# Editing a helical minibinder against ribosomal protein bL9

A leucine on a helix of the target lay in the middle of the binding site, ringed by the binder's aromatic side chains. The target was bL9, a protein of the bacterial large ribosomal subunit, and the binder was a 64-residue design with two helices joined by a loop. All structures and changes in binding described here were computed, and none was measured in the laboratory.

Target sequence: MEVILIQYVDNLGAANEVVNVKNGYARNYLIPRKLAVENNGSNKKQLEERLKQARKKEAAMLAEINSVIAKLKEGPLKLGAKTGTSGKIFGSVTTLQLSRAIREQKGYEIDRKKIHISDEIKELGTYKATIDFGSGHATEVDFEVVAE

Starting binder: GPSKELVQDYKQAKGIYAELREELREARRRGRDTRLVRRRLEIYRFIVQYYKEEIREAMEAAAQ

Predicted starting complex, target first:
Amino acid sequence: MEVILIQYVDNLGAANEVVNVKNGYARNYLIPRKLAVENNGSNKKQLEERLKQARKKEAAMLAEINSVIAKLKEGPLKLGAKTGTSGKIFGSVTTLQLSRAIREQKGYEIDRKKIHISDEIKELGTYKATIDFGSGHATEVDFEVVAE
Amino acid sequence: GPSKELVQDYKQAKGIYAELREELREARRRGRDTRLVRRRLEIYRFIVQYYKEEIREAMEAAAQ
Repeated sequence: MEVILIQYVDNLGAANEVVNVKNGYARNYLIPRKLAVENNGSNKKQLEERLKQARKKEAAMLAEINSVIAKLKEGPLKLGAKTGTSGKIFGSVTTLQLSRAIREQKGYEIDRKKIHISDEIKELGTYKATIDFGSGHATEVDFEVVAE
Repeated sequence: GPSKELVQDYKQAKGIYAELREELREARRRGRDTRLVRRRLEIYRFIVQYYKEEIREAMEAAAQ
């Protein structure tokens, strides 16, 4: 009996692979547990629909990331820092502070693991951070470190 | 045999999948977020397998 695997099955095959198995194994184990479906025209048409949905899902994820990037570029973030008389800041400017500033000022939850600061920030001024969503989707954002 | 379009779609999907695997490896090495690349890998694993099976079936049909 030919079946189409819906997911990986150890020692049998990968998802969407067509395999020939004993009828009892298909009917009593694979199909009832939703590990496979019978290889027929109706089930193949369902797999084609799953392909279309997978492509739509990817496009939607990337479109959402591009919308976030556009919002991040609309204007610089502002971060407060405590300073002495020379303009040097106490402490450091962290990715956690940037993550919180993005949430408060731009309205997006962006994990600090996506945020990268290459410069050592010791004074007030304007700096750049990189926000890297992966898969070639990254942007630089400006942020201004200002006196509290 | 399989159409030129099907073979090209398969090769393109395989290429993207390979690029995503390298990207995952790089993200892990640098301690960066892997969530997007992992989601895309799962999608492309499905896409690659779908086209691979379509090509296999087209080749079997041509051999009969």

Each step edited the best binder so far, called the parent.

## 1. L36G/R40Y

Both edits fell early in the binder's second helix. L36 had rested on target I65, F133 and G134. R40 had lain along target E58, L62 and S135, forming a salt bridge to E58 and a hydrogen bond to S135.

The pair was computed to be strongly unfavorable, and no reliable binding pose emerged. Glycine removes a nonpolar side chain and loosens helices, while tyrosine cannot make a salt bridge, so either edit could have been responsible.

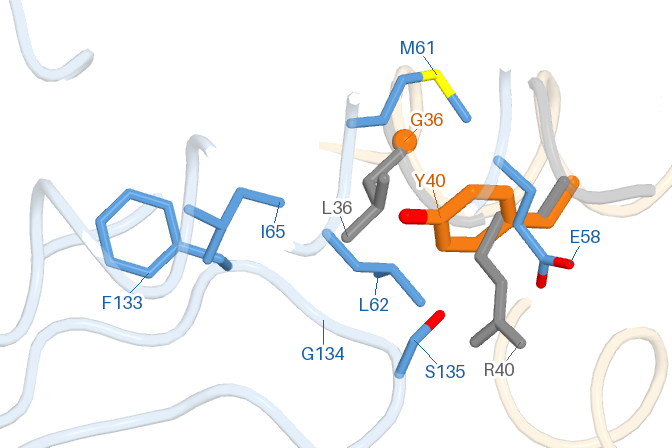
L36G/R40Y laid onto the parent's pose near target E58, I65, F133 and S135, with old side chains gray, new ones orange and target residues blue. In every panel, a dashed line is a polar contact in that particular model; only those that persist from model to model count as bonds in the text.

## 2. R21E/F46E

R21, on the binder's first helix, had no lasting contact with the target. F46, midway along the second, nestled among target N16, L47, R50, L51 and A54.

These edits were computed to be highly unfavorable. The binder could no longer be placed with confidence, probably because a charged carboxylate is costly to bury in a largely nonpolar patch. A contribution from R21E could not be excluded.

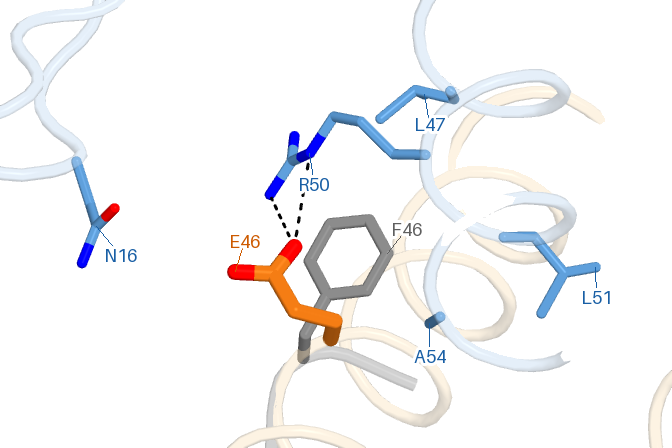
F46E among target N16, L47, R50, L51 and A54.

## 3. Y50F/R56H

On the second helix, binder Y50 covered target L47, E48 and L51, while binder R56 only grazed target V18.

The computed effect was unfavorable. F50 kept the same neighbors, H56 made no steady contact, and binder E54 now sat close to the like-charged target E48. The tyrosine hydroxyl may suit this polar rim, or losing the arginine may have left the binder's nearby acids less well balanced.

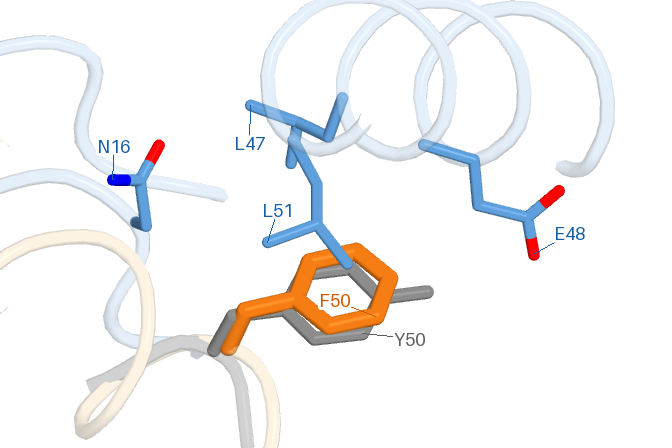
Y50F beside target N16, L47, E48 and L51.

## 4. D33N/Y50N

In the binder's loop, D33 formed a salt bridge with target K114 but also lay near the acidic target D111. Y50 supplied the ring over target L47, E48 and L51.

Together the edits were computed to be very unfavorable, leaving no trustworthy pose. A short, polar asparagine probably could not cover the leucines as a ring did, although neutralizing D33 also took away an ion pair.

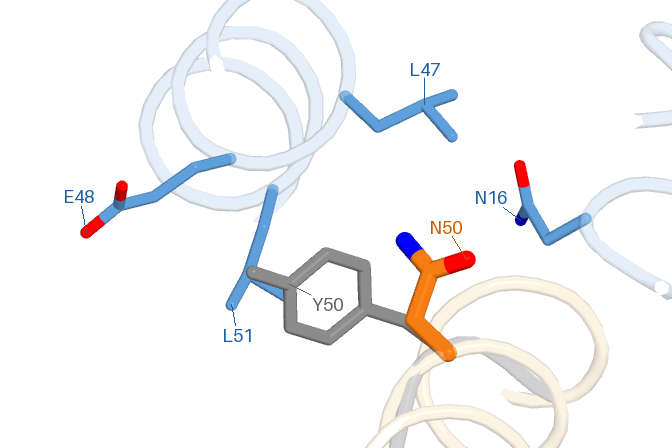
Y50N laid onto the parent's pose, with target L47, E48 and L51.

## 5. L24F/F46A

Binder L24, on the first helix, had no regular target partner, whereas F46 filled the patch around target L47, R50 and L51.

The outcome was computed to be strongly unfavorable, with no dependable pose. Alanine adds no charge, so simply losing the ring may have been enough. The bulkier F24 could also have disturbed the binder's own fold.

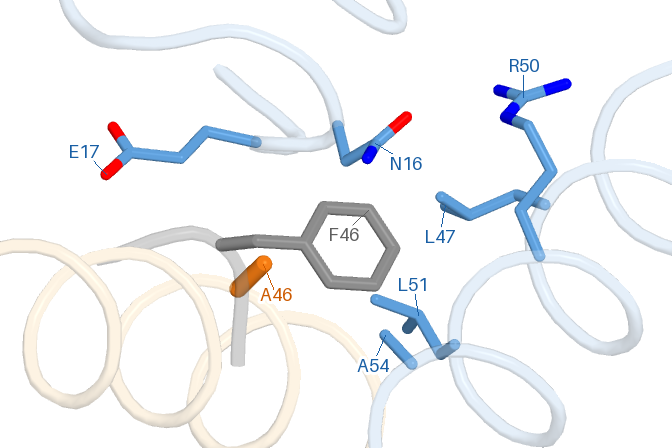
F46A with target N16, L47, R50, L51 and A54.

## 6. I16K/R39E

I16 sat on the binder's first helix without steadily touching the target. R39, on the second, leaned on target M61.

This combination was computed to be favorable, and I16K/R39E became the parent. K16 made no steady contact and E39 only brushed target M61. Binder E23 lost its hydrogen bond to the target S135 backbone, and binder R35 its salt bridge to target D111. These contacts did not explain the gain, and neither edit was tested alone.

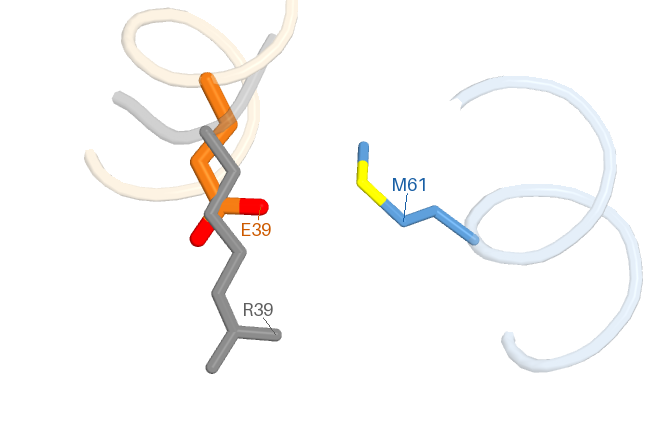
R39E next to target M61.

## 7. L36F/F46Y

In the new parent, L36 touched target I65 and F133, and F46 still lay among target N16, L47, R50, L51 and A54.

Enlarging both was computed to be highly unfavorable. F36 spread onto target M61, L62, G134 and S135 as well, but Y46 lost target L51 and A54, and binder R40 no longer lay against target E58 and L62. The added hydroxyl may have pushed the ring at position 46 out of its nonpolar seat, though this step alone could not separate the edits.

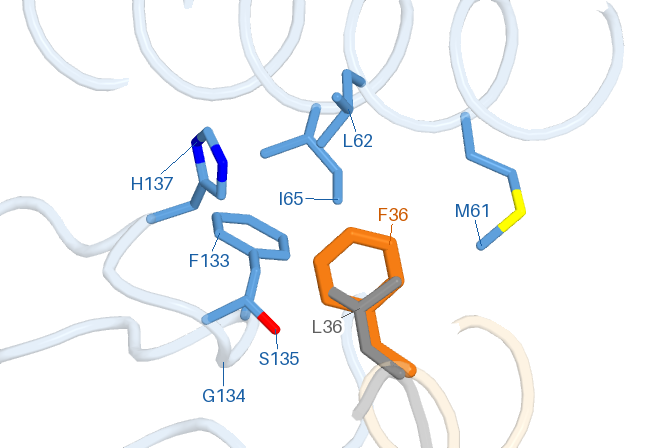
L36F with target M61, L62, I65, F133 and S135.

## 8. I47N/Q49L

On the second helix, binder I47 pressed against target L51 and R55, and binder Q49 met target E17.

The exchange was computed to be very unfavorable and gave no credible pose. Asparagine probably spoiled the nonpolar contact with target L51, and it also supports helices poorly. Placing leucine beside an acid may have added to the cost.

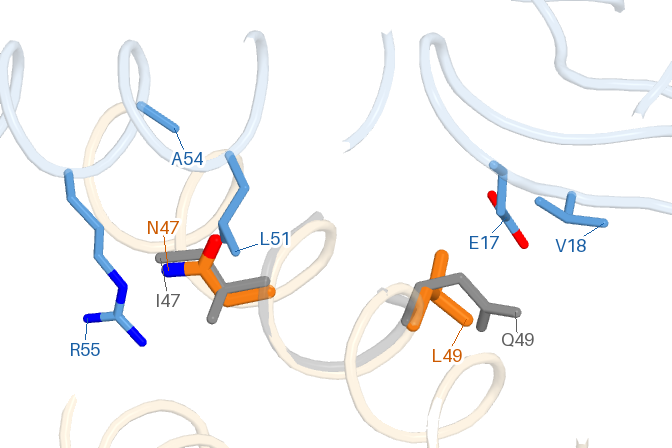
I47N/Q49L laid onto the parent's pose, near target E17, L51 and R55.

## 9. L36F/E53N

L36 lay on target I65 and F133. Toward the other end of the same binder helix, E53 rested on V18, in a target strand.

The result was computed to be favorable, and both edits joined I16K/R39E in the parent. F36 contacted target M61, L62, I65, G134 and S135. N53 stayed on target V18 and hydrogen-bonded to the backbone of target N16 and V18, while binder R40 lost some packing against target E58.

An amide can both donate and accept hydrogen bonds, which plausibly suited the exposed backbone, and the larger ring may have covered its nonpolar patch better. Neither could be credited alone, but the presence of L36F here pointed to F46Y as the likelier problem in step 7.

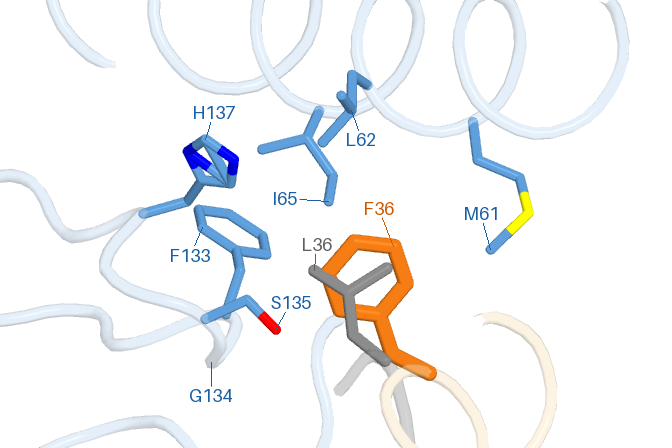
L36F against target M61, L62, I65, G134 and S135.

## 10. R45Q/Q49V

R45, on the binder's second helix, had no steady partner, while Q49 lay against target N16 and E17.

The edits were computed to be neutral, so the parent stayed. V49 kept both neighbors, and binder K52 gained a salt bridge to target E17. The glutamine's amide therefore appeared dispensable, which cast more suspicion on I47N in step 8.

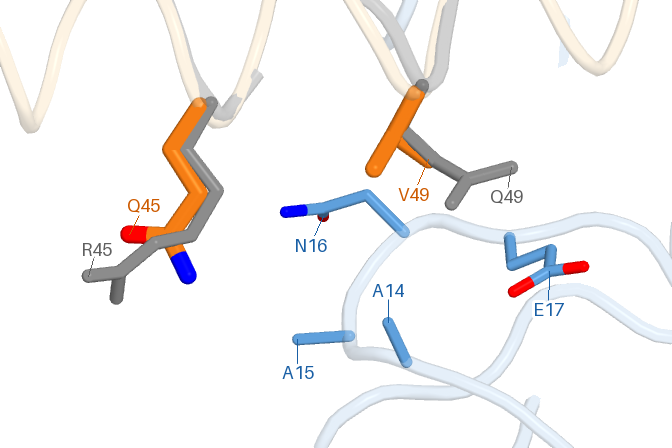
R45Q/Q49V near target A14, A15, N16 and E17.

## 11. R32E/E60R

Binder loop residue R32 rested on target H116 and formed a salt bridge with target D132. E60, late in the second helix, sat near the like-charged target E2.

Reversing both charges was computed to make little difference, and neither edit was kept. R60 paired with target E2, and E32 shifted to target K113. The loop's salt bridges to target D132 and K114 disappeared, so gains and losses may have canceled.

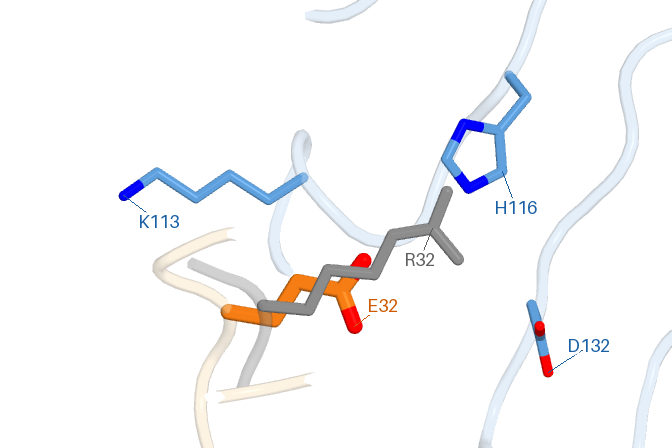
R32E with target K113, H116 and D132.

## 12. V7I/R32E

V7 lay off the interface on the binder's first helix, and R32 engaged target H116 and D132.

Predicted binding was essentially unchanged, and the parent was retained. I7 found no partner, and E32 only skimmed target D111 and K113. With no R60 to compensate this time, the salt bridge to target D132 seemed to be worth little, as is common for ion pairs exposed to water.

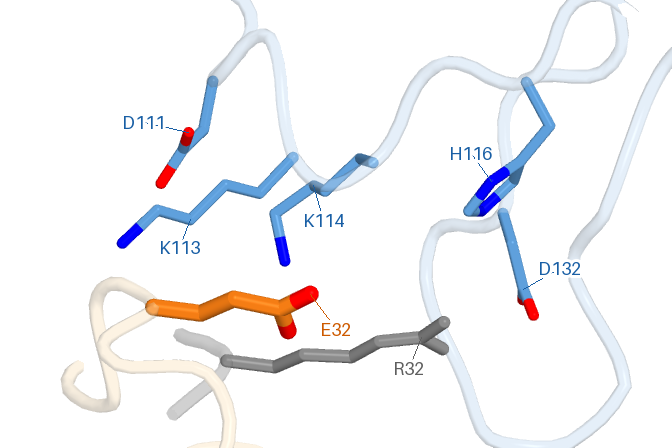
R32E near target D111, K113, H116 and D132.

## 13. R32E/Q49V

This step replaced both R32, the partner of target H116 and D132, and Q49, the neighbor of target N16 and E17.

It was computed to be neutral and was not carried forward. E32 touched target K113, V49 preserved the old contacts, and binder K52 again paired with target E17. Both positions seemed tolerant of these substitutions.

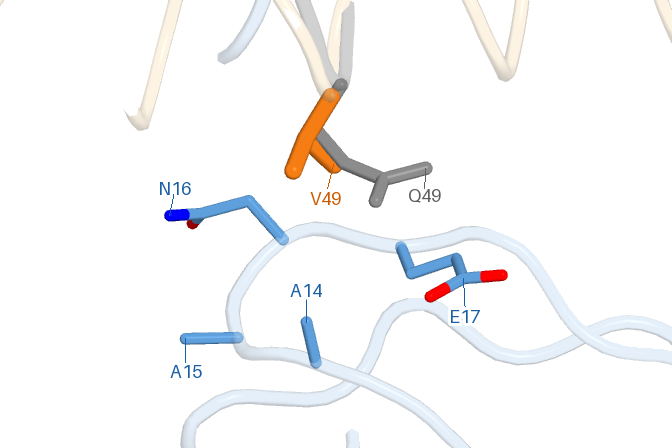
Q49V beside target A14, A15, N16 and E17.

## 14. V7I/E42K

Neither V7 on the binder's first helix nor E42 on its second consistently touched the target.

The computed effect was negligible, leaving the parent in place. Both new side chains stayed off the interface. Binder E39 gained a salt bridge to target K57, apparently without net benefit.

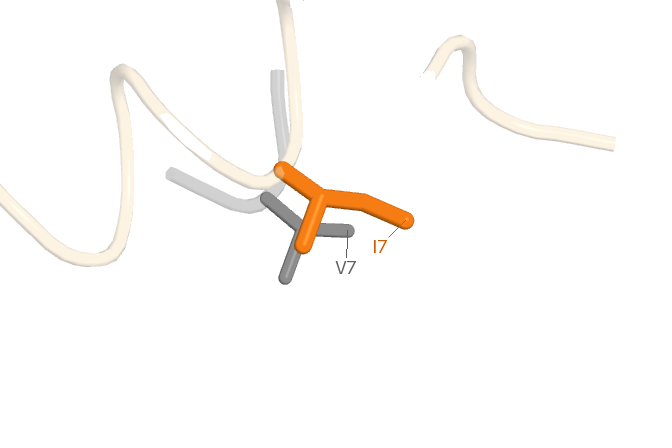
V7I, with no target residue close enough to be drawn.

## 15. D9K/I55V

Binder D9 and I55, on the first and second helices respectively, had no persistent target contacts.

This pair was computed to be neutral and was set aside. K9 and V55 made no steady contacts either, which probably explained why a reversed charge and a smaller side chain mattered so little.

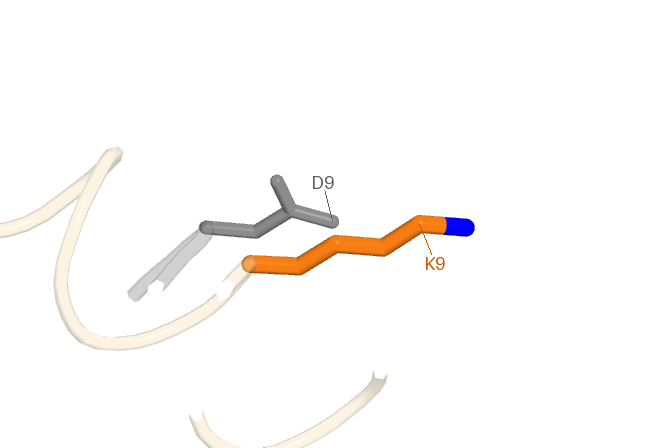
D9K, with no target residue within drawing distance.

## 16. E23I/E60R

From the first helix, binder E23 hydrogen-bonded to the side chain and backbone of target S135. Binder E60 faced the acidic target E2.

The variant was computed to be about level with the parent, which was kept. I23 touched target S135 without hydrogen bonds, joined by binder L20 and V37. Binder R60 and R56 formed salt bridges to target E2 and E17, respectively. The new contacts may have offset the lost bonds, or all may have been minor.

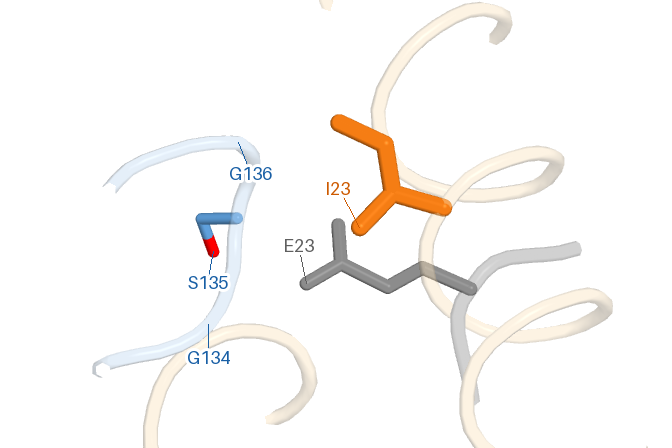
E23I beside target G134, S135 and G136.

## 17. G31S/I43L

G31, in the binder's loop, had no steady target contact. I43, on the second helix, fitted against target A54, K57 and E58.

The edits were computed to be neutral and were not adopted. S31 stayed clear of the target, and L43 kept the same neighbors, suggesting that a nonpolar side chain of equal size served equally well.

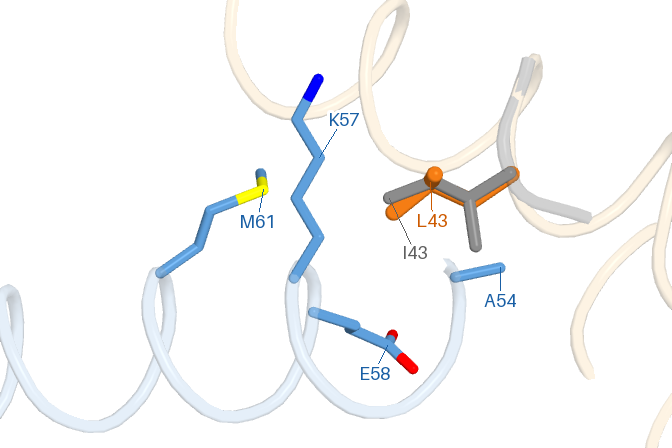
I43L with target A54, K57, E58 and M61.

## What the predictions favored

The best design came from step 9 and carried I16K/L36F/R39E/E53N. It was computed to be far more favorable than the start, with a confidently predicted interface.

Final binder: GPSKELVQDYKQAKGKYAELREELREARRRGRDTRFVRERLEIYRFIVQYYKNEIREAMEAAAQ

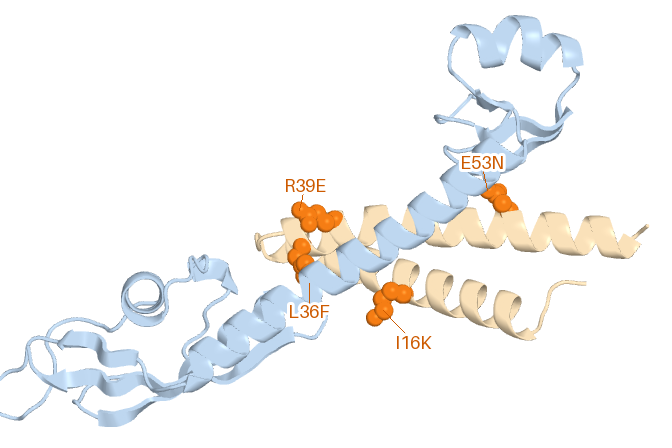
The final complex, with the target pale blue, the binder pale orange and side chains that differ from the start as orange spheres.

Because edits came in pairs, the preferences at single positions remained inferences. The predictions favored a nonpolar core around target L47 and L51, with phenylalanine at binder position 46, isoleucine at 47 and tyrosine at 50, flanked by isoleucine or leucine at 43. At one end, they favored phenylalanine at binder position 36 over target M61, L62 and I65, with binder R40 still paired to target E58. At the other, they favored asparagine at binder position 53, bonded to the backbone of target N16 and V18.

Binder K16 and E39 were favored together for no evident structural reason, while adding or removing peripheral salt bridges generally changed little. The edits to avoid were those found in the strongly disfavored designs: a small, charged or hydroxyl-bearing residue at binder position 46, a short polar one at 47 or 50, and glycine at 36 combined with tyrosine at 40.